Side-chain edits in a minibinder against a putative Se/S carrier protein-like domain

The target was the putative Se/S carrier protein-like domain-containing protein from the Terrabacteria group.

Target sequence: MRAKTLQLLITFSSTVQAMSMETQAHGAGLPGRLIPVPTSITAGCGLAYKAPLDSRAELLALIERADLEPEQVVEMLL

Starting binder sequence: SPKERFVRLFENGFRRNRGAFERDPELSAKLLKKIMRLMGIEGKEEYAKEFKRVYREKGAEEAFKEYAEVLRQFV

Here is the predicted structure of the unmutated complex.
Amino acid sequence: MRAKTLQLLITFSSTVQAMSMETQAHGAGLPGRLIPVPTSITAGCGLAYKAPLDSRAELLALIERADLEPEQVVEMLL
Amino acid sequence: SPKERFVRLFENGFRRNRGAFERDPELSAKLLKKIMRLMGIEGKEEYAKEFKRVYREKGAEEAFKEYAEVLRQFV
């Protein structure tokens, strides 16, 4: 069993946006992967991008240059 | 069941993004594979190949309906 650590979590306006985030991040050599959006954030279903905190600046820069539509950027024990 | 939410992610992904998935069988199969990864299902590449065959033969909506039922077998 792995201990939870504080992670960056980025939610998106749609499933397609979340999938594009993972594809483009991995294409840029950036860490992270999709997880289900935690229920503490939303009652609905969705995918979010989970990544190490130290990648925040690079991931936000990617989101901006890729014209992606994030909804929330939070830090969360995951 | 905790795994039921993954089937809903697959179904709602299609429903909320119908146009994108109806234009792109590769994108659709990619969603199936990501959901299967989250569910821990082995053989996702083979399932994705068969999903694309059904998609081409019967269309996106029918392929998503059939594969939602496939995923439910693992719930």

All structures and effects on binding described here were computed, and none was measured.

1. The first variant combined R8->K in the binder's first helix with A20->R in its second, and was predicted to impair binding. In the starting design, R8 had only grazed target C45, and A20 had only grazed target V16. The variant could not be placed reliably on the target. Such slight contacts did not explain the loss, and neither edit could be blamed alone. The starting sequence remained the working design.

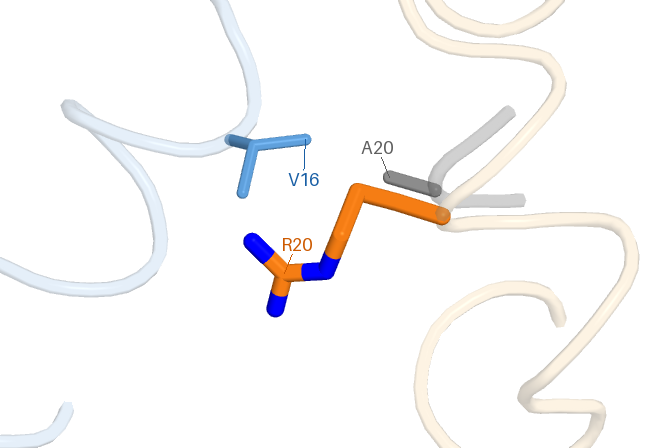
The A20->R edit beside target V16, with the old side chain in gray, the new one in orange and the target in blue. Throughout, dashed lines are the polar contacts of just the one model drawn; a bond that most other predictions lack is treated as absent in the text.

2. Together, L31->G and L38->I in helix 3 were predicted to destabilize the complex severely. L31 had rested against target T15 and M19, whereas L38 had lightly brushed target L34, I35, P36 and L47. No dependable binding arrangement emerged for the variant. Glycine removes a side chain and tends to weaken a helix, which made L31->G the likelier cause, although the pair did not isolate it. Both leucines were retained.

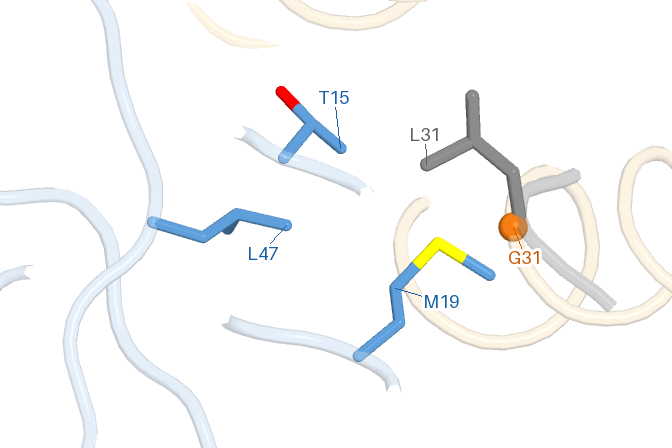
The L31->G edit with target T15, M19 and L47, the variant superimposed on the earlier design's pose.

3. The edit F6->Y, in helix 1, was predicted to leave binding essentially unchanged. Tyrosine lay against target P36 just as phenylalanine had, and binder L27 picked up a contact with target V16. Either aromatic ring can cover the nonpolar face of a proline, so the added hydroxyl apparently mattered little. The working design kept F6.

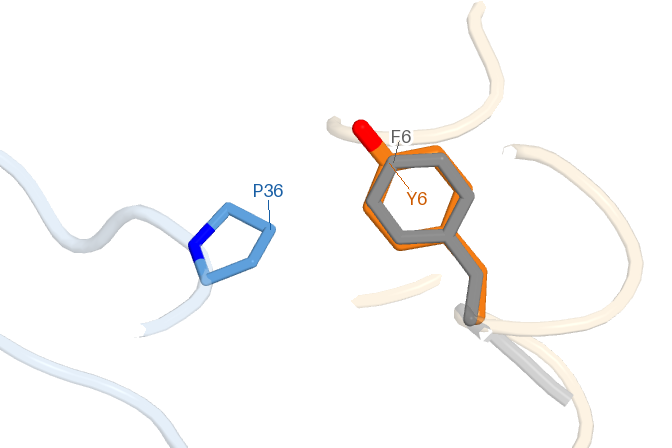
The F6->Y edit beside target P36.

4. For R37->F, in helix 3, the predicted effect was neutral. Arginine had formed a salt bridge with target E22 while lying near the positive charge of target R33. Phenylalanine made no persistent contact, and binder K34 lost its packing against target M19. Giving up an attraction and a repulsion together may have left the balance about even. The edit was not adopted.

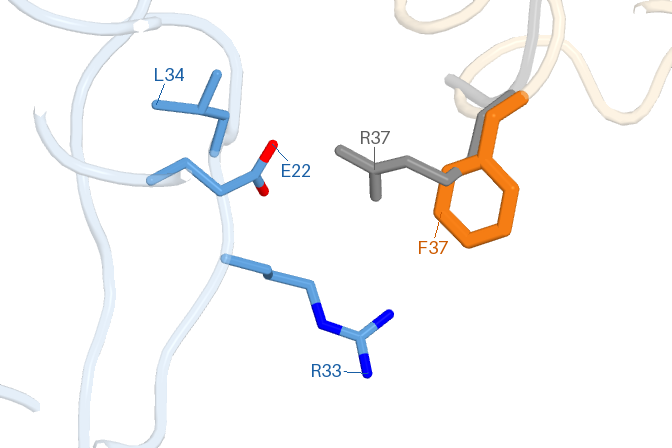
The R37->F edit with target E22, R33 and L34.

5. Shortening a helix 3 side chain with L27->V was predicted to impair binding greatly. Leucine had packed against M19, on a target helix, and the valine variant had no well-defined position on the target. Valine is also hydrophobic, but it has less reach and branches close to the backbone, which suits a helix less well. Either difference could have disturbed the fit, and L27 stayed.

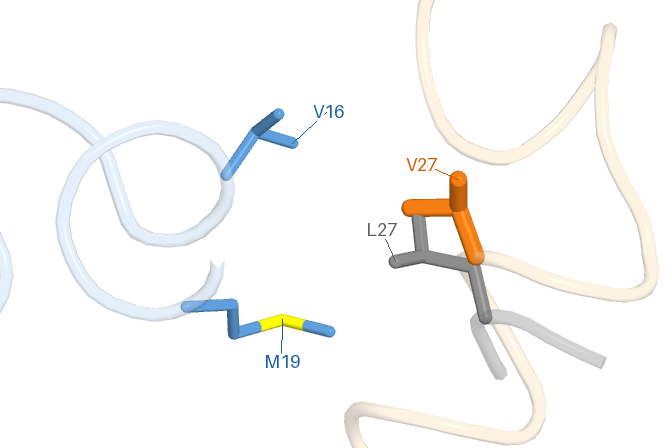
The L27->V edit near target V16 and M19.

6. The single edit L31->S had a strongly negative predicted effect and was dropped. Where leucine had covered target T15 and M19, the serine variant gave no trustworthy model of the complex. A small polar side chain is probably a poor partner for the threonine methyl group and the methionine chain. This variant showed that position 31 was sensitive even with L38 intact.

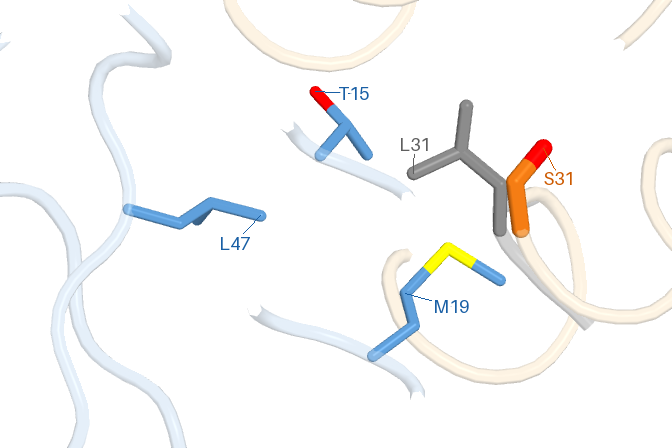
The L31->S edit with target T15, M19 and L47.

7. In helix 1, G13->L was predicted to destabilize the complex markedly. Glycine had made only glancing contact with target T15, and with leucine the binder could not be positioned with confidence. The helix may pass too close to the target here to admit a bulky side chain, so a sparse contact need not mean room to fill. G13 was kept.

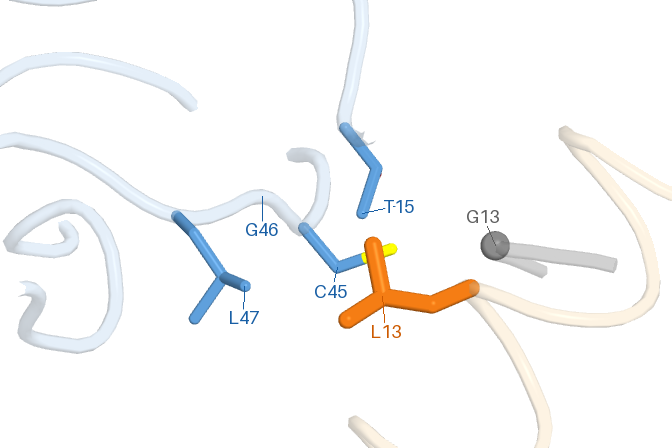
The G13->L edit with target T15, C45, G46 and L47.

8. The next variant paired N17->Y, in the loop after helix 1, with R37->M, and the predicted effect was sharply negative. N17 had lain against target V16, and R37 had paired with target E22, but the new contacts could not be established. Since replacing R37 had been tolerated in variant 4, suspicion fell on the large tyrosine ring, though methionine was not tested separately. Neither edit was carried forward.

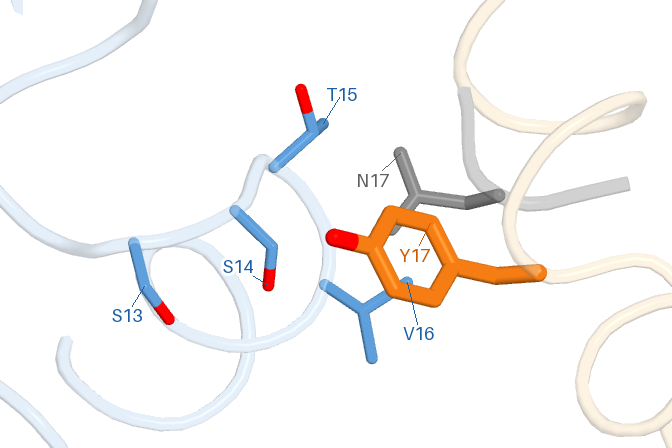
The N17->Y edit beside target S13, S14, T15 and V16.

9. The helix 2 edit F21->D was predicted to impair binding severely. The phenyl ring had spanned target V16 and M19, and without it no convincing bound arrangement was found. Aspartate is short and costly to remove from water, so it was presumably ill suited to this nonpolar patch. F21 remained in place.

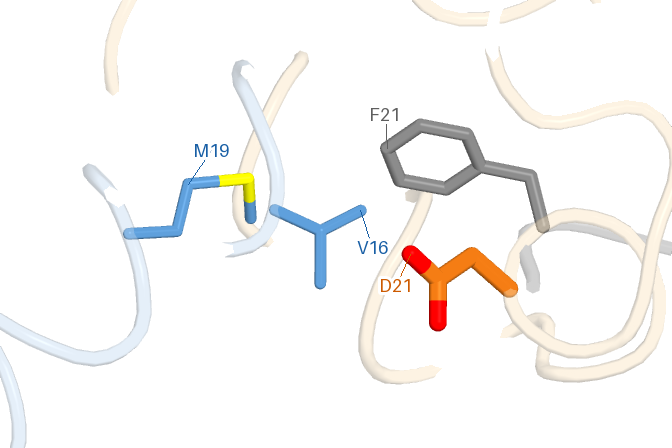
The F21->D edit with target V16 and M19, the variant overlaid on the earlier design's pose.

10. With L27->H, the predicted effect was strongly negative. The binder's placement became uncertain, leaving no clear successor to the contact between leucine and target M19. Histidine is flatter and more polar than leucine. Taken with the valine result, this suggested that the site depended on shape as well as hydrophobicity. The working design was still the starting sequence.

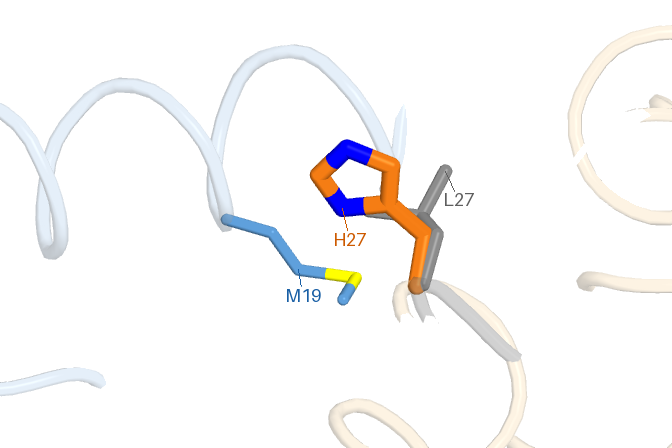
The L27->H edit beside target M19, the variant superimposed on the earlier design's pose.

11. The loop edit N17->E was predicted to stabilize the complex substantially. Asparagine had simply packed against target V16. Glutamate kept that contact, packed against and hydrogen-bonded to target S14, and formed hydrogen bonds to the backbone of target T15 and V16. Binder L27 also gained contact with V16. Backbone NH groups at the start of a helix lack their usual partners, so the carboxylate probably capped this end of the target helix. E17 entered the working design.

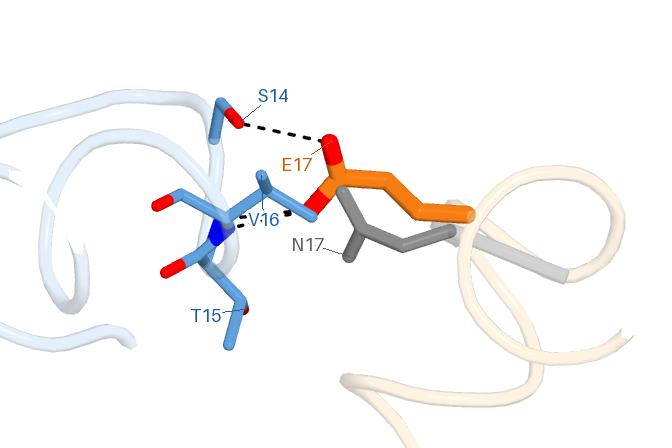
The N17->E edit with target S14, T15 and V16.

12. Combining L27->F with L31->M was predicted to impair binding greatly relative to the new working design. Position 27 still met target V16 and M19, and position 31 still met target T15 and M19, although binder K34 lost its contact with target L34. These contacts did not readily explain so large an effect. The new shapes may have shifted helix 3, but the contribution of each edit was unknown. Both were discarded.

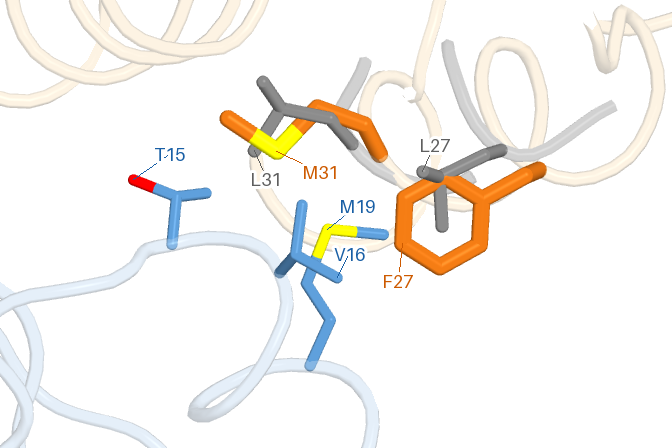
The L27->F and L31->M edits with target T15, V16 and M19.

13. The edit E17->D had a negative predicted effect. Aspartate preserved the hydrogen bonds to the backbone of target T15 and V16, along with the packing against V16, but no longer engaged target S14. With the same charge and one less methylene group, it seemed able to cap the helix without also reaching the serine. The working design kept glutamate.

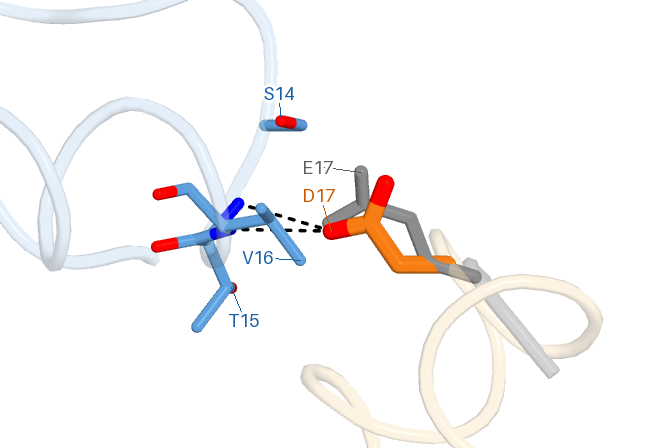
The E17->D edit with target S14, T15 and V16.

14. A variant carrying R16->K, at the end of helix 1, and E17->N was predicted to destabilize the complex considerably. R16 had skimmed target C45 and G46, while lysine found no lasting partner. Asparagine retained only the packing against target V16, giving up the bonds to S14 and the backbone. In light of variant 11, that reversal probably explained much of the loss, and the effect of lysine remained unresolved. Neither edit was kept.

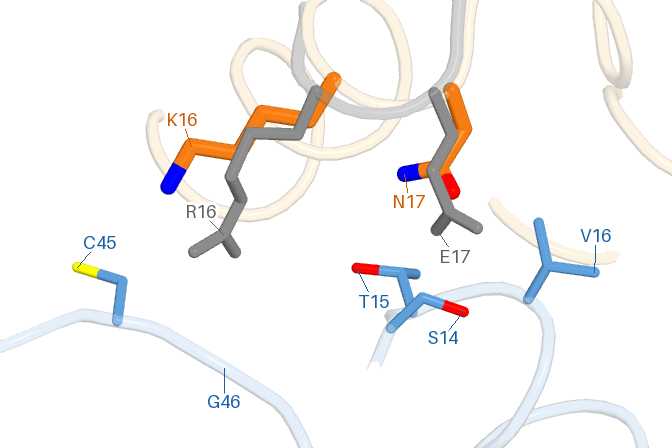
The R16->K and E17->N edits with target S14, T15, V16, C45 and G46.

15. In helix 3, K34->L was predicted to improve binding greatly. Lysine had contacted target M19 and L34 and formed a salt bridge with target E22. Leucine kept only the contact with target L34, a strand residue. Elsewhere, binder R37 gained a hydrogen bond to the backbone of that residue, and binder L9 lost contact with target P36. A nonpolar side chain may have seated the helix better against the strand, while sparing the cost of partly burying a charge. The edit joined E17 in the working design.

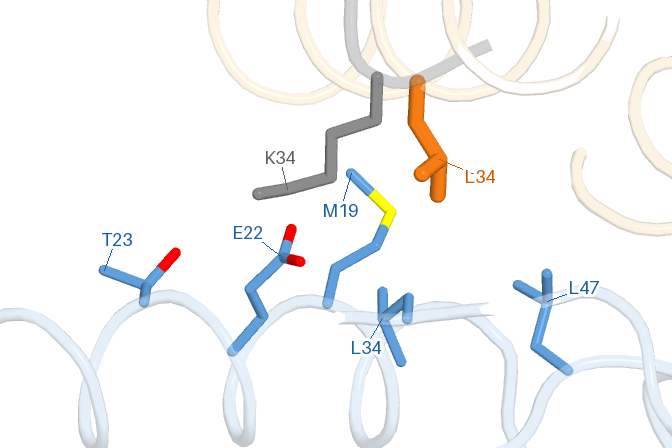
The K34->L edit with target M19, E22, T23, L34 and L47.

16. For F6->V and L9->I, both in helix 1, the predicted effect was positive. Valine maintained the packing against target P36. Isoleucine touched target G46 and L47, where leucine in the working design had reached only G46. Binder L31 also recovered a contact with target T15 that had lapsed. The branched side chains may have fitted this surface more closely, but neither could be credited alone. Both were carried forward.

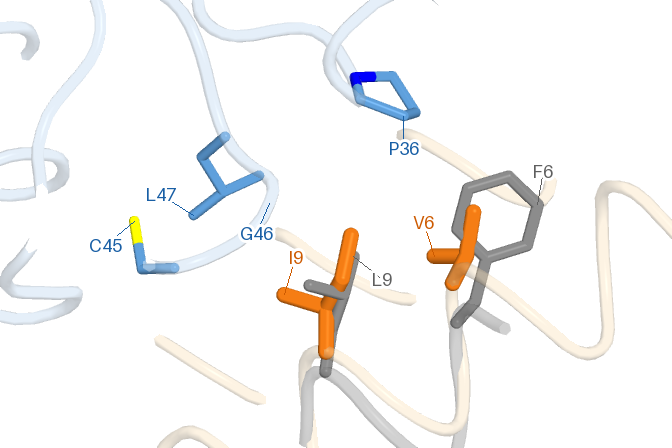
The F6->V and L9->I edits with target P36, C45, G46 and L47.

17. The edit F21->V was predicted to destabilize the complex strongly. Phenylalanine had covered target V16 and M19, whereas valine made no consistent contact, and binder L27 lost its hold on the same residues. New packing of binder R16 against target C45, and of binder E17 against target T15, did not compensate. As with aspartate, a smaller side chain apparently could not replace the ring, even when it was nonpolar. The edit was set aside.

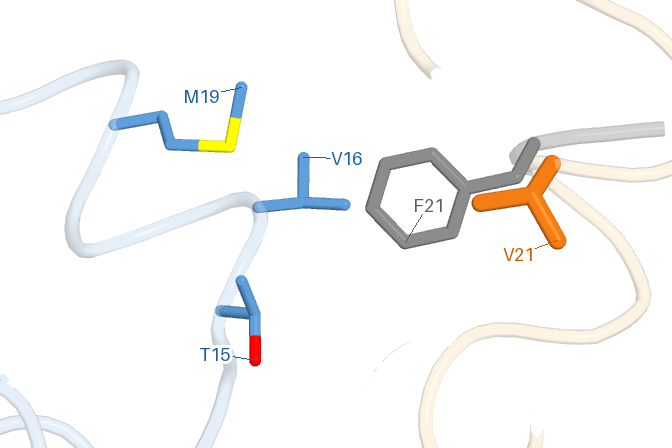
The F21->V edit with target T15, V16 and M19.

The best design overall was variant 16, which carried F6->V, L9->I, N17->E and K34->L. It was predicted to bind far better than the starting design, with a confidently modelled interface.

Final binder sequence: SPKERVVRIFENGFRRERGAFERDPELSAKLLKLIMRLMGIEGKEEYAKEFKRVYREKGAEEAFKEYAEVLRQFV

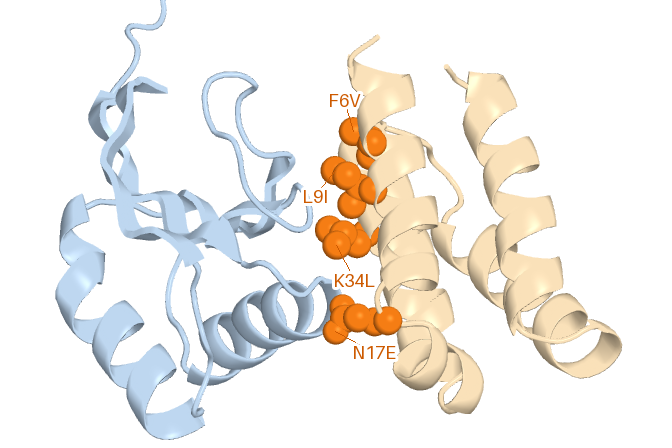
The whole final complex, with the target in pale blue, the binder in pale orange and the side chains that differ from the start as orange spheres.

For this target, the predictions favored a binder that capped the target helix beginning at T15 and covered its nonpolar face. Glutamate served best at binder position 17, reaching both target S14 and the backbone of T15 and V16. The face formed by target T15, V16 and M19 was best matched by a large aromatic residue at binder position 21 and leucines at 27 and 31, with glycine retained at 13.

Along the neighbouring strands and loop, the predictions favored aliphatic side chains: leucine at binder position 34 against target L34 and, as a pair, valine at 6 against target P36 and isoleucine at 9 against target G46 and L47. In the final model, binder L38 also met target P36, and binder R5, R16, K30 and R37 supplied polar contacts whose individual value was not established. Salt bridges to target E22 appeared dispensable when removed one at a time. The predictions argued against bulk at binder position 13, shorter side chains at 17, small or polar residues at 21, 27 and 31, and exchanging the leucines at 27 and 31 together for phenylalanine and methionine.